# Designing a minibinder against the flagellar chaperone FlgN

This site asks a binder to cover hydrophobic side chains while accommodating the lysines and acidic residues interspersed among them. It lies on the helices of FlgN, a flagellar export chaperone from Lachnospira multipara, and the binder is a 67-residue miniprotein. All structures and binding outcomes here are computed predictions, and none comes from an assay.

Target sequence: MENYLEILKDSLIKKIRILEEIVKIDDEQTTLFSTDKDNEDRIRETFDRKSALIDEINRMDAGFESVFEKVKEQLDNRKDEYKKEIKEMQELIKRITDLSMHIEAQEKRNKSLVNGNLSSMRKELSNAKRSTSLAKQYYSTMNKIANVDPQFMDSKR

Starting binder: MKTFFSNEEFLIFLYYFAQDKDGKPSSKFARLLEEYNKISETKDDKDSQEKRLKILRKLVDVSIEAV

Backbone model:
């Protein structure tokens, strides 16, 4: 019992750490998307780091059902004995949910920034007879982000 | 970013601890769960995902109150 609860608790704590790192990356992206500078490589690096963190989360999801089934077997008649531990895990789930909502708001805001940059860039490219390699490169990056970047949200598989 | 300790796994955990001795959750939990289930799970749009996440957050609070 306490061993399986500890395994589940440790998994939740590790996910919180990863989500807090994603919050930091999304804050960095807000800064990068708010500047009118040549920062394509920095932007690409943030997506690579975020992708690695998401891959780590996906690897951690294996085994939840089997661990939780063992927890249920031990708790069926004894929930009151573990009330404190149960509330602790519920608070961890609360924290994960709050972080997920925070990240969703960050990504929505970042998407708005990218769309604004694309609108400004389209006007600039339309008005100029020449375009620079840099402007084309930046536009291509932002257009890719705006149209295909998956948001951090739960879904069924 | 579709997978992250799925919301369904959290729901299973929360539901188990929101049950009374007869295996039934509170009326508030049951209504929130039904609202969650009505939202299309086959659509991956941001609006539906945001709505589900907000309801999940309320379910957490109700589940904590039950314990």
């Amino acid at each position: 019992m306490e061993n399986y609860l500890e395994i589940l608790k440790d998994s939740l704590i590790k996910k919180i750490r990863i989500l807090e790192e994603i919050v930091k990356i999304d804050d960095e992206q807000t800064t990068l998307f708010s500047t009118d500078k040549d920062n394509e490589d920095r932007i690409r690096e943030t997506f690579d780091r975020k992708s690695a963190l998401i891959d780590e989360i996906n690897r951690m999801d294996a085994g939840f059902e089997s661990v939780f089934e063992k927890v249920k077997e031990q708790l069926d008649n004894r929930k009151d004995e573990y009330k404190k531990e149960i509330k602790e895990m519920q608070e961890l789930i609360k924290r994960i949910t709050d972080l997920s909502m925070h990240i969703e708001a960050q990504e929505k805001r970042n998407k708005s920034l990218v769309n604004g940059n694309l609108s400004s860039m389209r006007k600039e490219l339309s008005n100029a007879k020449r375009s620079t390699s840099l402007a084309k490169q930046y536009y291509s990056t932002m257009n890719k982000i705006a149209n295909v970047d998956p948001q951090f949200m739960d879904s069924k598989r | 970013m579709k997978t992250f300790f799925s919301n369904e796994e959290f729901l299973i955990f929360l539901y188990y601890f929101a049950q009374d001795k007869d295996g039934k959750p509170s009326s508030k939990f049951a209504r929130l769960l039904e609202e969650y289930n009505k939202i299309s799970e086959t659509k991956d749009d941001k609006d539906s995902q945001e709505k589900r996440l907000k309801i999940l957050r309320k379910l957490v609070d109700v589940s904590i109150e039950a314990v």

At the start, binder helix 1 sets F10, F13, Y16 and F17 against a largely hydrophobic surface that includes target L12, F68, I86 and I93. Helix 3 follows a more polar stretch, from target Q90 to K108. Every substitution is made in the binder and judged against the running best.

## Round 1: K46→S

Predicted affinity increases with K46→S, which is carried forward. The helix 3 lysine rested against target Q151, whereas serine hydrogen-bonds to target E104. Binder D47 also gains a salt bridge to target K108, so the shorter side chain may let this end of the helix settle against polar partners.

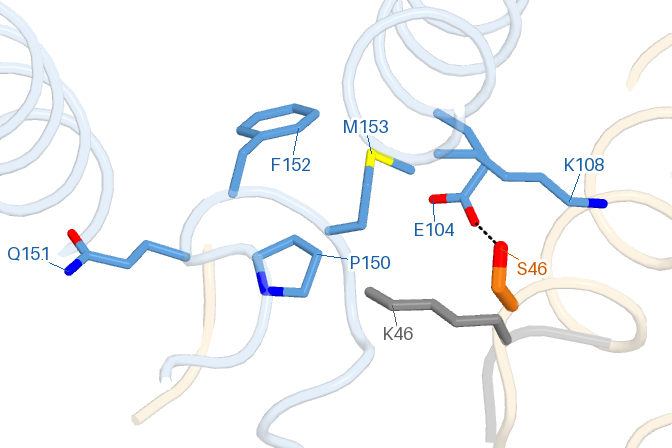
K46→S near target E104, K108 and Q151, with the old side chain gray, the new one orange and target residues blue. In every panel, a dashed line is a polar contact in that particular model; the text follows the consensus of the predictions, so the two can differ.

## Round 2: E50→W

E50→W leaves predicted affinity about the same and is not kept. Helix 3 gives up a salt bridge to target K108 and lays an indole against target M101 and E104. The new packing plausibly just offsets the lost charge pair.

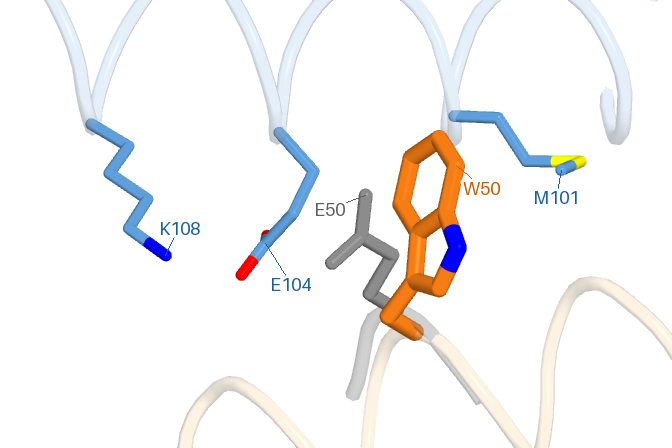
E50→W beside target M101, E104 and K108.

## Round 3: R57→P

With R57→P, the design is far less likely to bind, by the model. Arginine lay along target K94, T97 and M101 and paired with target D98; proline reaches only T97. Lacking a backbone NH, it probably distorts helix 3 as well.

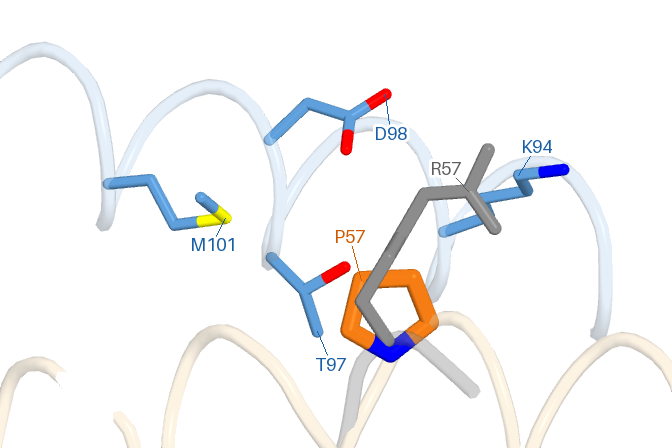
R57→P with target K94, T97, D98 and M101.

## Round 4: Y16→A

Y16→A is expected to hurt binding. This helix 1 position keeps its backbone hydrogen bond to target K79 but loses the ring's packing against target F68, K72 and K79. That suggests the ring itself matters, since even lysines offer nonpolar stems to cover.

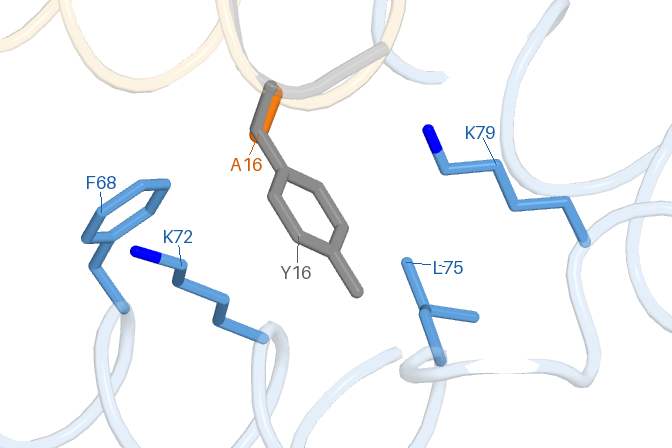
Y16→A among target F68, K72, L75 and K79.

## Round 5: L53→P + S63→K

Predicted affinity decreases sharply with L53→P + S63→K. In helix 3, leucine touched target S100 and M101, and serine hydrogen-bonded to target Q90. The variant cannot be placed reliably on the target, so its contacts are unknown. Helix disruption by proline is plausible, but neither substitution is tested alone.

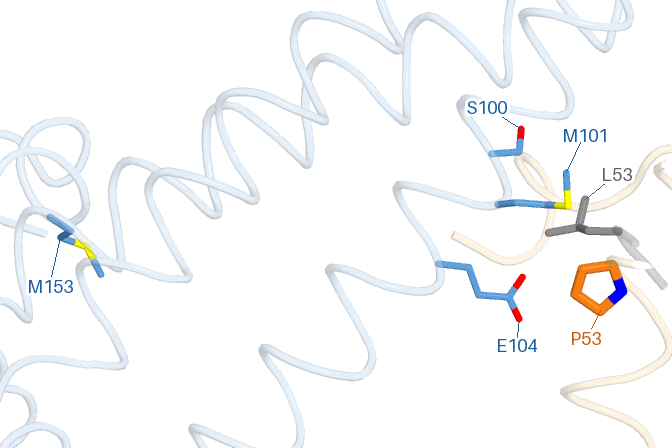
L53→P with target S100, M101 and E104.

## Round 6: I64→R

I64→R makes binding less likely, by the model. Arginine keeps isoleucine's contact with target Q90 and adds a salt bridge to target E91. Further back on helix 3, however, binder R57 leaves target T97 and M101, which may cost more than an exposed charge pair returns.

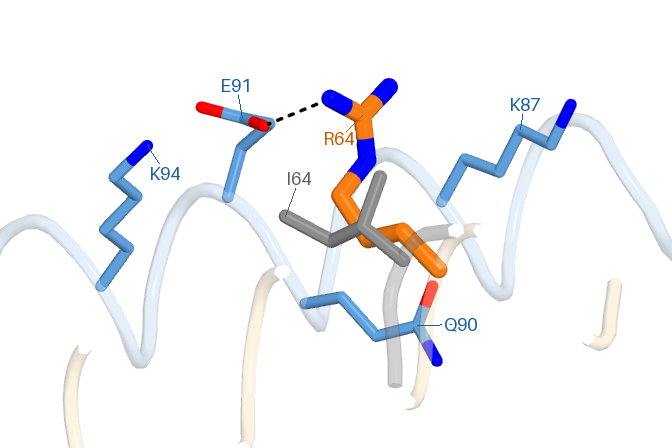
I64→R near target Q90, E91 and K94.

## Round 7: L53→F

Predicted affinity decreases with L53→F. Both side chains meet target S100 and M101, so local contacts don't explain the drop. Binder M1, F4 and F5 lose contacts elsewhere, hinting that the bulkier ring shifts the fit.

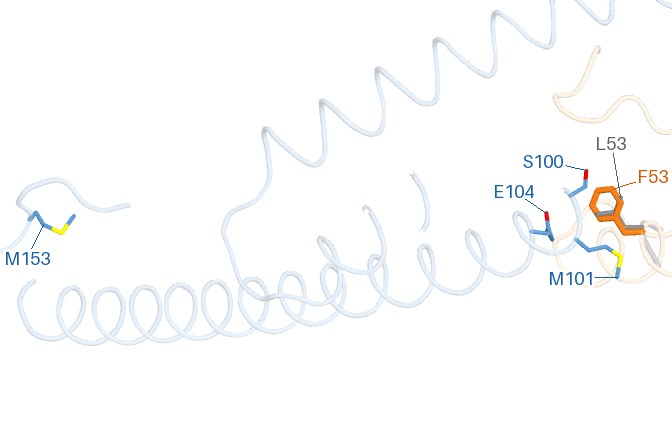
L53→F beside target S100, M101 and E104.

## Round 8: D61→W

D61→W is expected to hurt binding badly. The binder's aspartate only grazed target K94. Tryptophan leans on that lysine, while binder R57, a helical turn away, loses its packing with target K94 and T97. The indole may be crowding a useful neighbour.

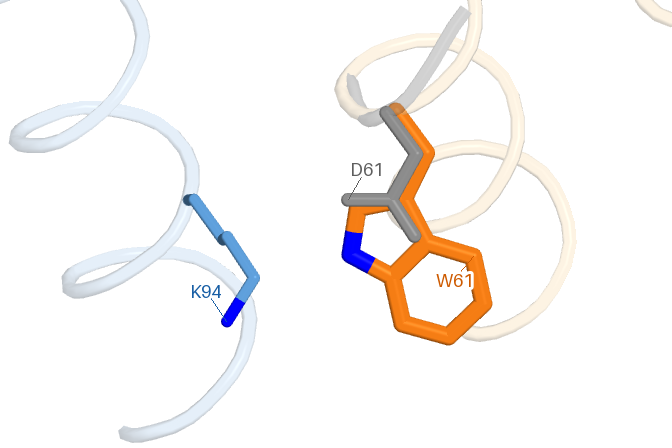
Binder D61→W next to target K94.

## Round 9: F10→K

F10→K lowers predicted affinity. The helix 1 phenylalanine nestled among target L12, I93 and I96. Lysine retains only I93 and brings its positive charge near target K15, so lost hydrophobic burial and repulsion probably both contribute.

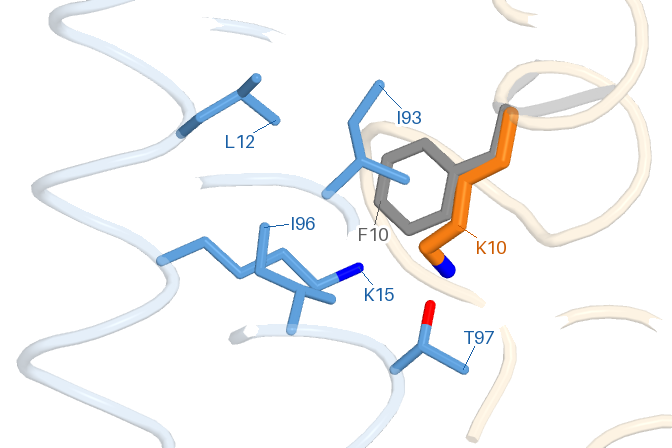
F10→K among target L12, K15, I93 and I96.

## Round 10: N7→K + R57→V

By the model, N7→K + R57→V is much less likely to bind. Loop position 7 has no lasting target contact before or after. Valine at 57 touches only target T97, giving up K94, M101 and the D98 salt bridge. The resemblance to round 3 points toward arginine loss, though N7→K could contribute.

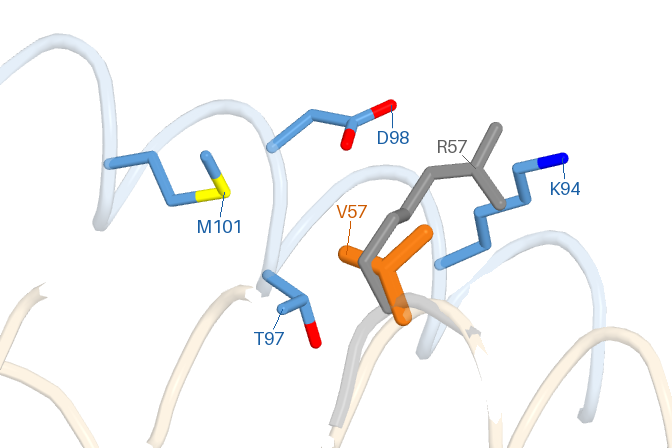
R57→V facing target K94, T97, D98 and M101.

## Round 11: L56→I

L56→I is expected to hurt binding. Leucine in helix 3 sat against target T97, which isoleucine scarcely reaches. Branching closer to the backbone may fit less well in this version of the binder.

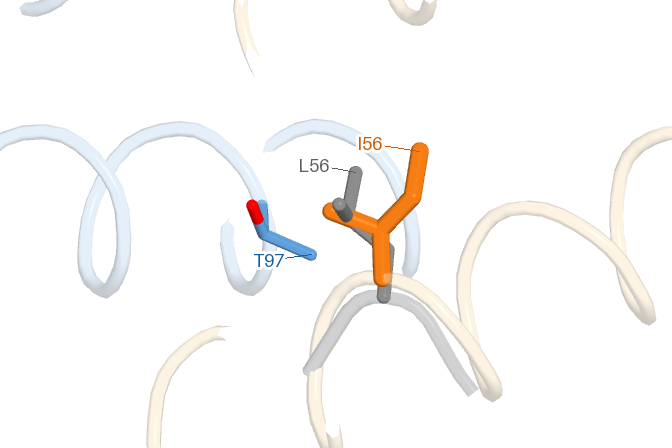
L56→I beside target T97.

## Round 12: I12→P

Predicted affinity increases with I12→P, giving a new running best. Proline touches target F68 as isoleucine did, and the changes appear upstream. Binder F5 trades target L12 for I103, binder N7 hydrogen-bonds to target S100, and binder E9 pairs with target K15. Proline early in helix 1 may reposition the preceding residues.

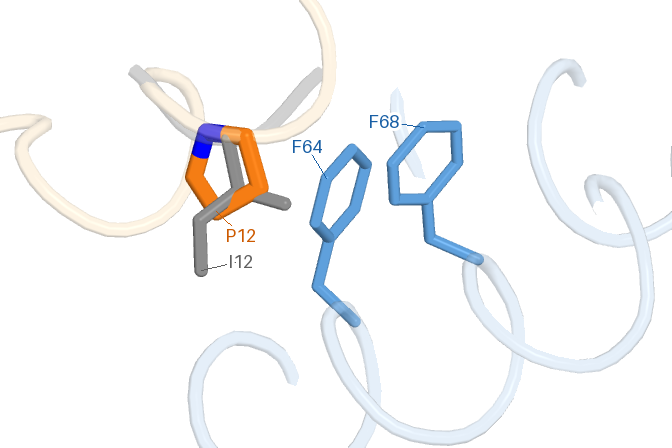
I12→P near target F64 and F68.

## Round 13: K2→S + R57→K

K2→S + R57→K is about as likely to bind as the running best, by the model, and is not kept. Loop position 2 goes from no stable contact to brushing target I54. Lysine at 57 loses target T97 and M101 but preserves K94 packing and the D98 salt bridge, suggesting that a long cationic side chain is the main requirement.

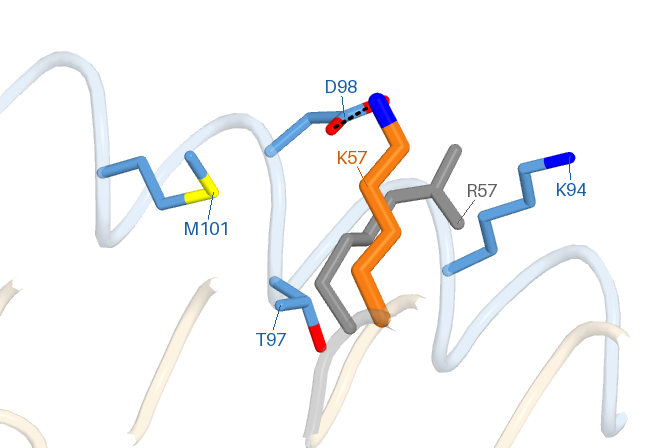
R57→K with target K94, T97, D98 and M101.

## Round 14: E9→Q + D61→E

Predicted affinity is essentially unchanged by E9→Q + D61→E, so neither is retained. In helix 1, glutamine forfeits the salt bridge to target K15 but replaces repulsion from target D61 with a hydrogen bond, possibly an even trade. Binder position 61 still only skims target K94.

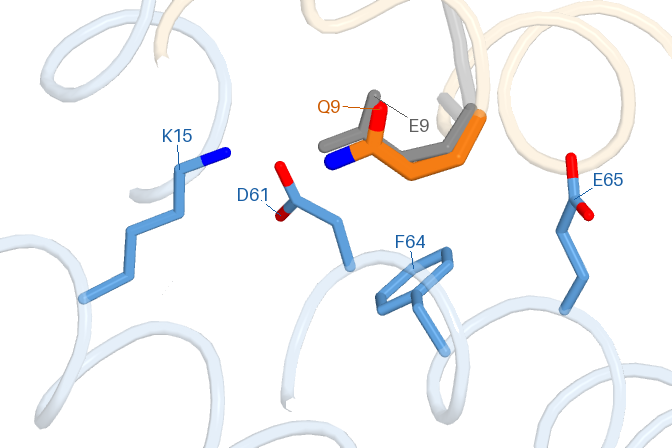
E9→Q among target K15, D61, F64 and E65.

## Round 15: F10→Y + V60→I

F10→Y + V60→I is expected neither to help nor to hurt, and the running best stands. Tyrosine preserves the ring's hydrophobic contacts and hydrogen-bonds to target K15. On helix 3, isoleucine extends valine's contact with target K94 to I93 and T97. The added contacts bring no evident benefit.

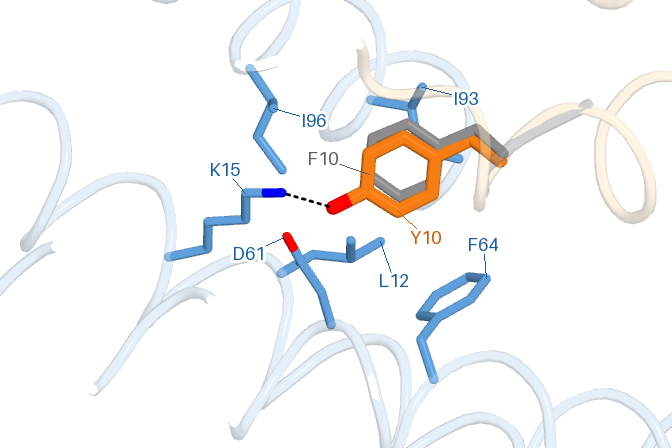
F10→Y among target L12, K15, F64, I93 and I96.

## Round 16: Q49→R + L56→I

Q49→R + L56→I is expected to help binding, and both are carried forward. Glutamine had no consistent partner, whereas arginine reaches from helix 3 to form a salt bridge with target E104. Position 56 hardly meets target T97 with either side chain. Arginine is the likelier contributor given round 11, but it is never tested alone.

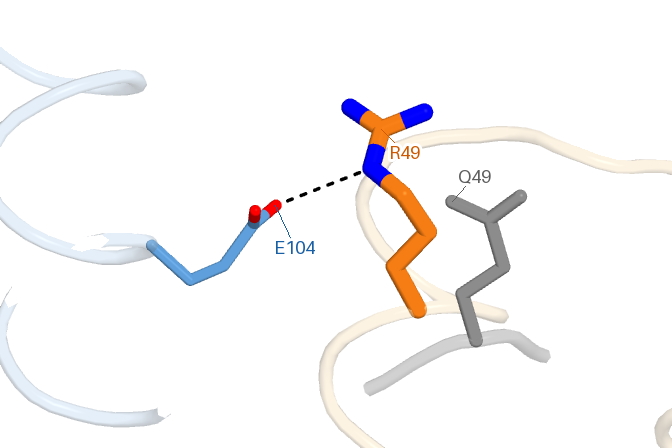
Q49→R beside target E104.

## Round 17: E9→K + F17→R

Predicted affinity decreases steeply with E9→K + F17→R. Position 9 swaps its salt bridge with target K15 for one with target E65. At 17, arginine keeps target I86 and hydrogen-bonds to target Q90, but abandons the ring's contacts with target F68, L75 and K79. Lost hydrophobic cover is a reasonable suspect, although the two helix 1 substitutions cannot be separated.

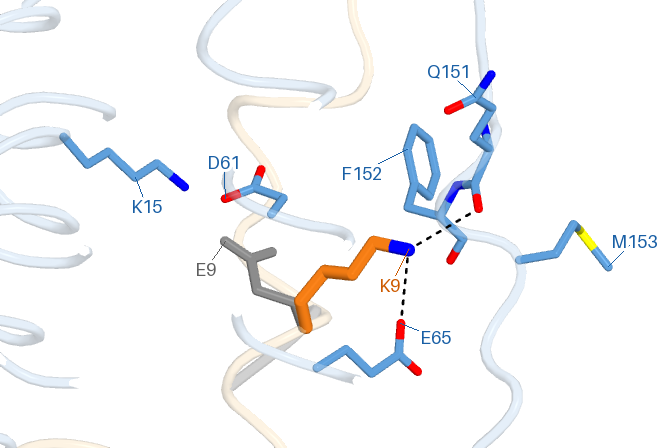
E9→K near target K15, D61 and E65.

## What the predictions favor

The best design overall comes from round 16 and carries I12→P + K46→S + Q49→R + L56→I. By the model, it is far more likely to bind than the start, and its interface is predicted with confidence.

Final binder: MKTFFSNEEFLPFLYYFAQDKDGKPSSKFARLLEEYNKISETKDDSDSREKRLKIIRKLVDVSIEAV

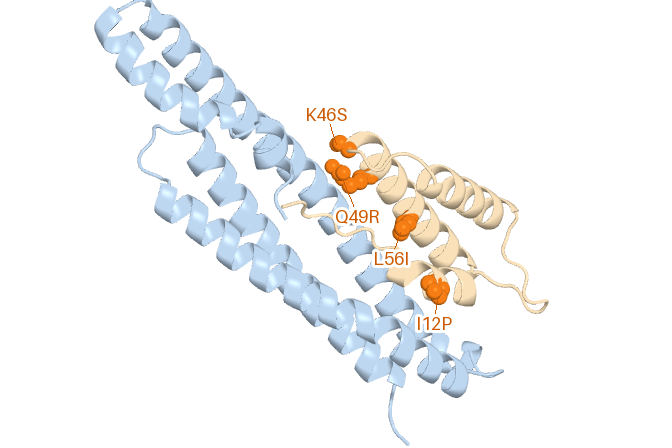
The final complex, with the target pale blue, the binder pale orange and side chains that differ from the start as orange spheres.

On binder helix 1, the predictions favor aromatic rings at 10, 16 and probably 17, covering the target's hydrophobic surface alongside F13, which is never varied. Proline is favored at 12, apparently for its effect on the neighbouring loop.

On helix 3, they favor a long positive side chain at 57 for target D98, serine at 46 and leucine at 53. Arginine at 49, facing target E104, probably helps too.

The predictions argue against proline at 57 and possibly 53, bulky rings at binder 53 or 61, arginine at 64, and replacing the helix 1 aromatics with small or charged residues. A new salt bridge looks most promising where it uses a side chain that is not already packed against the target.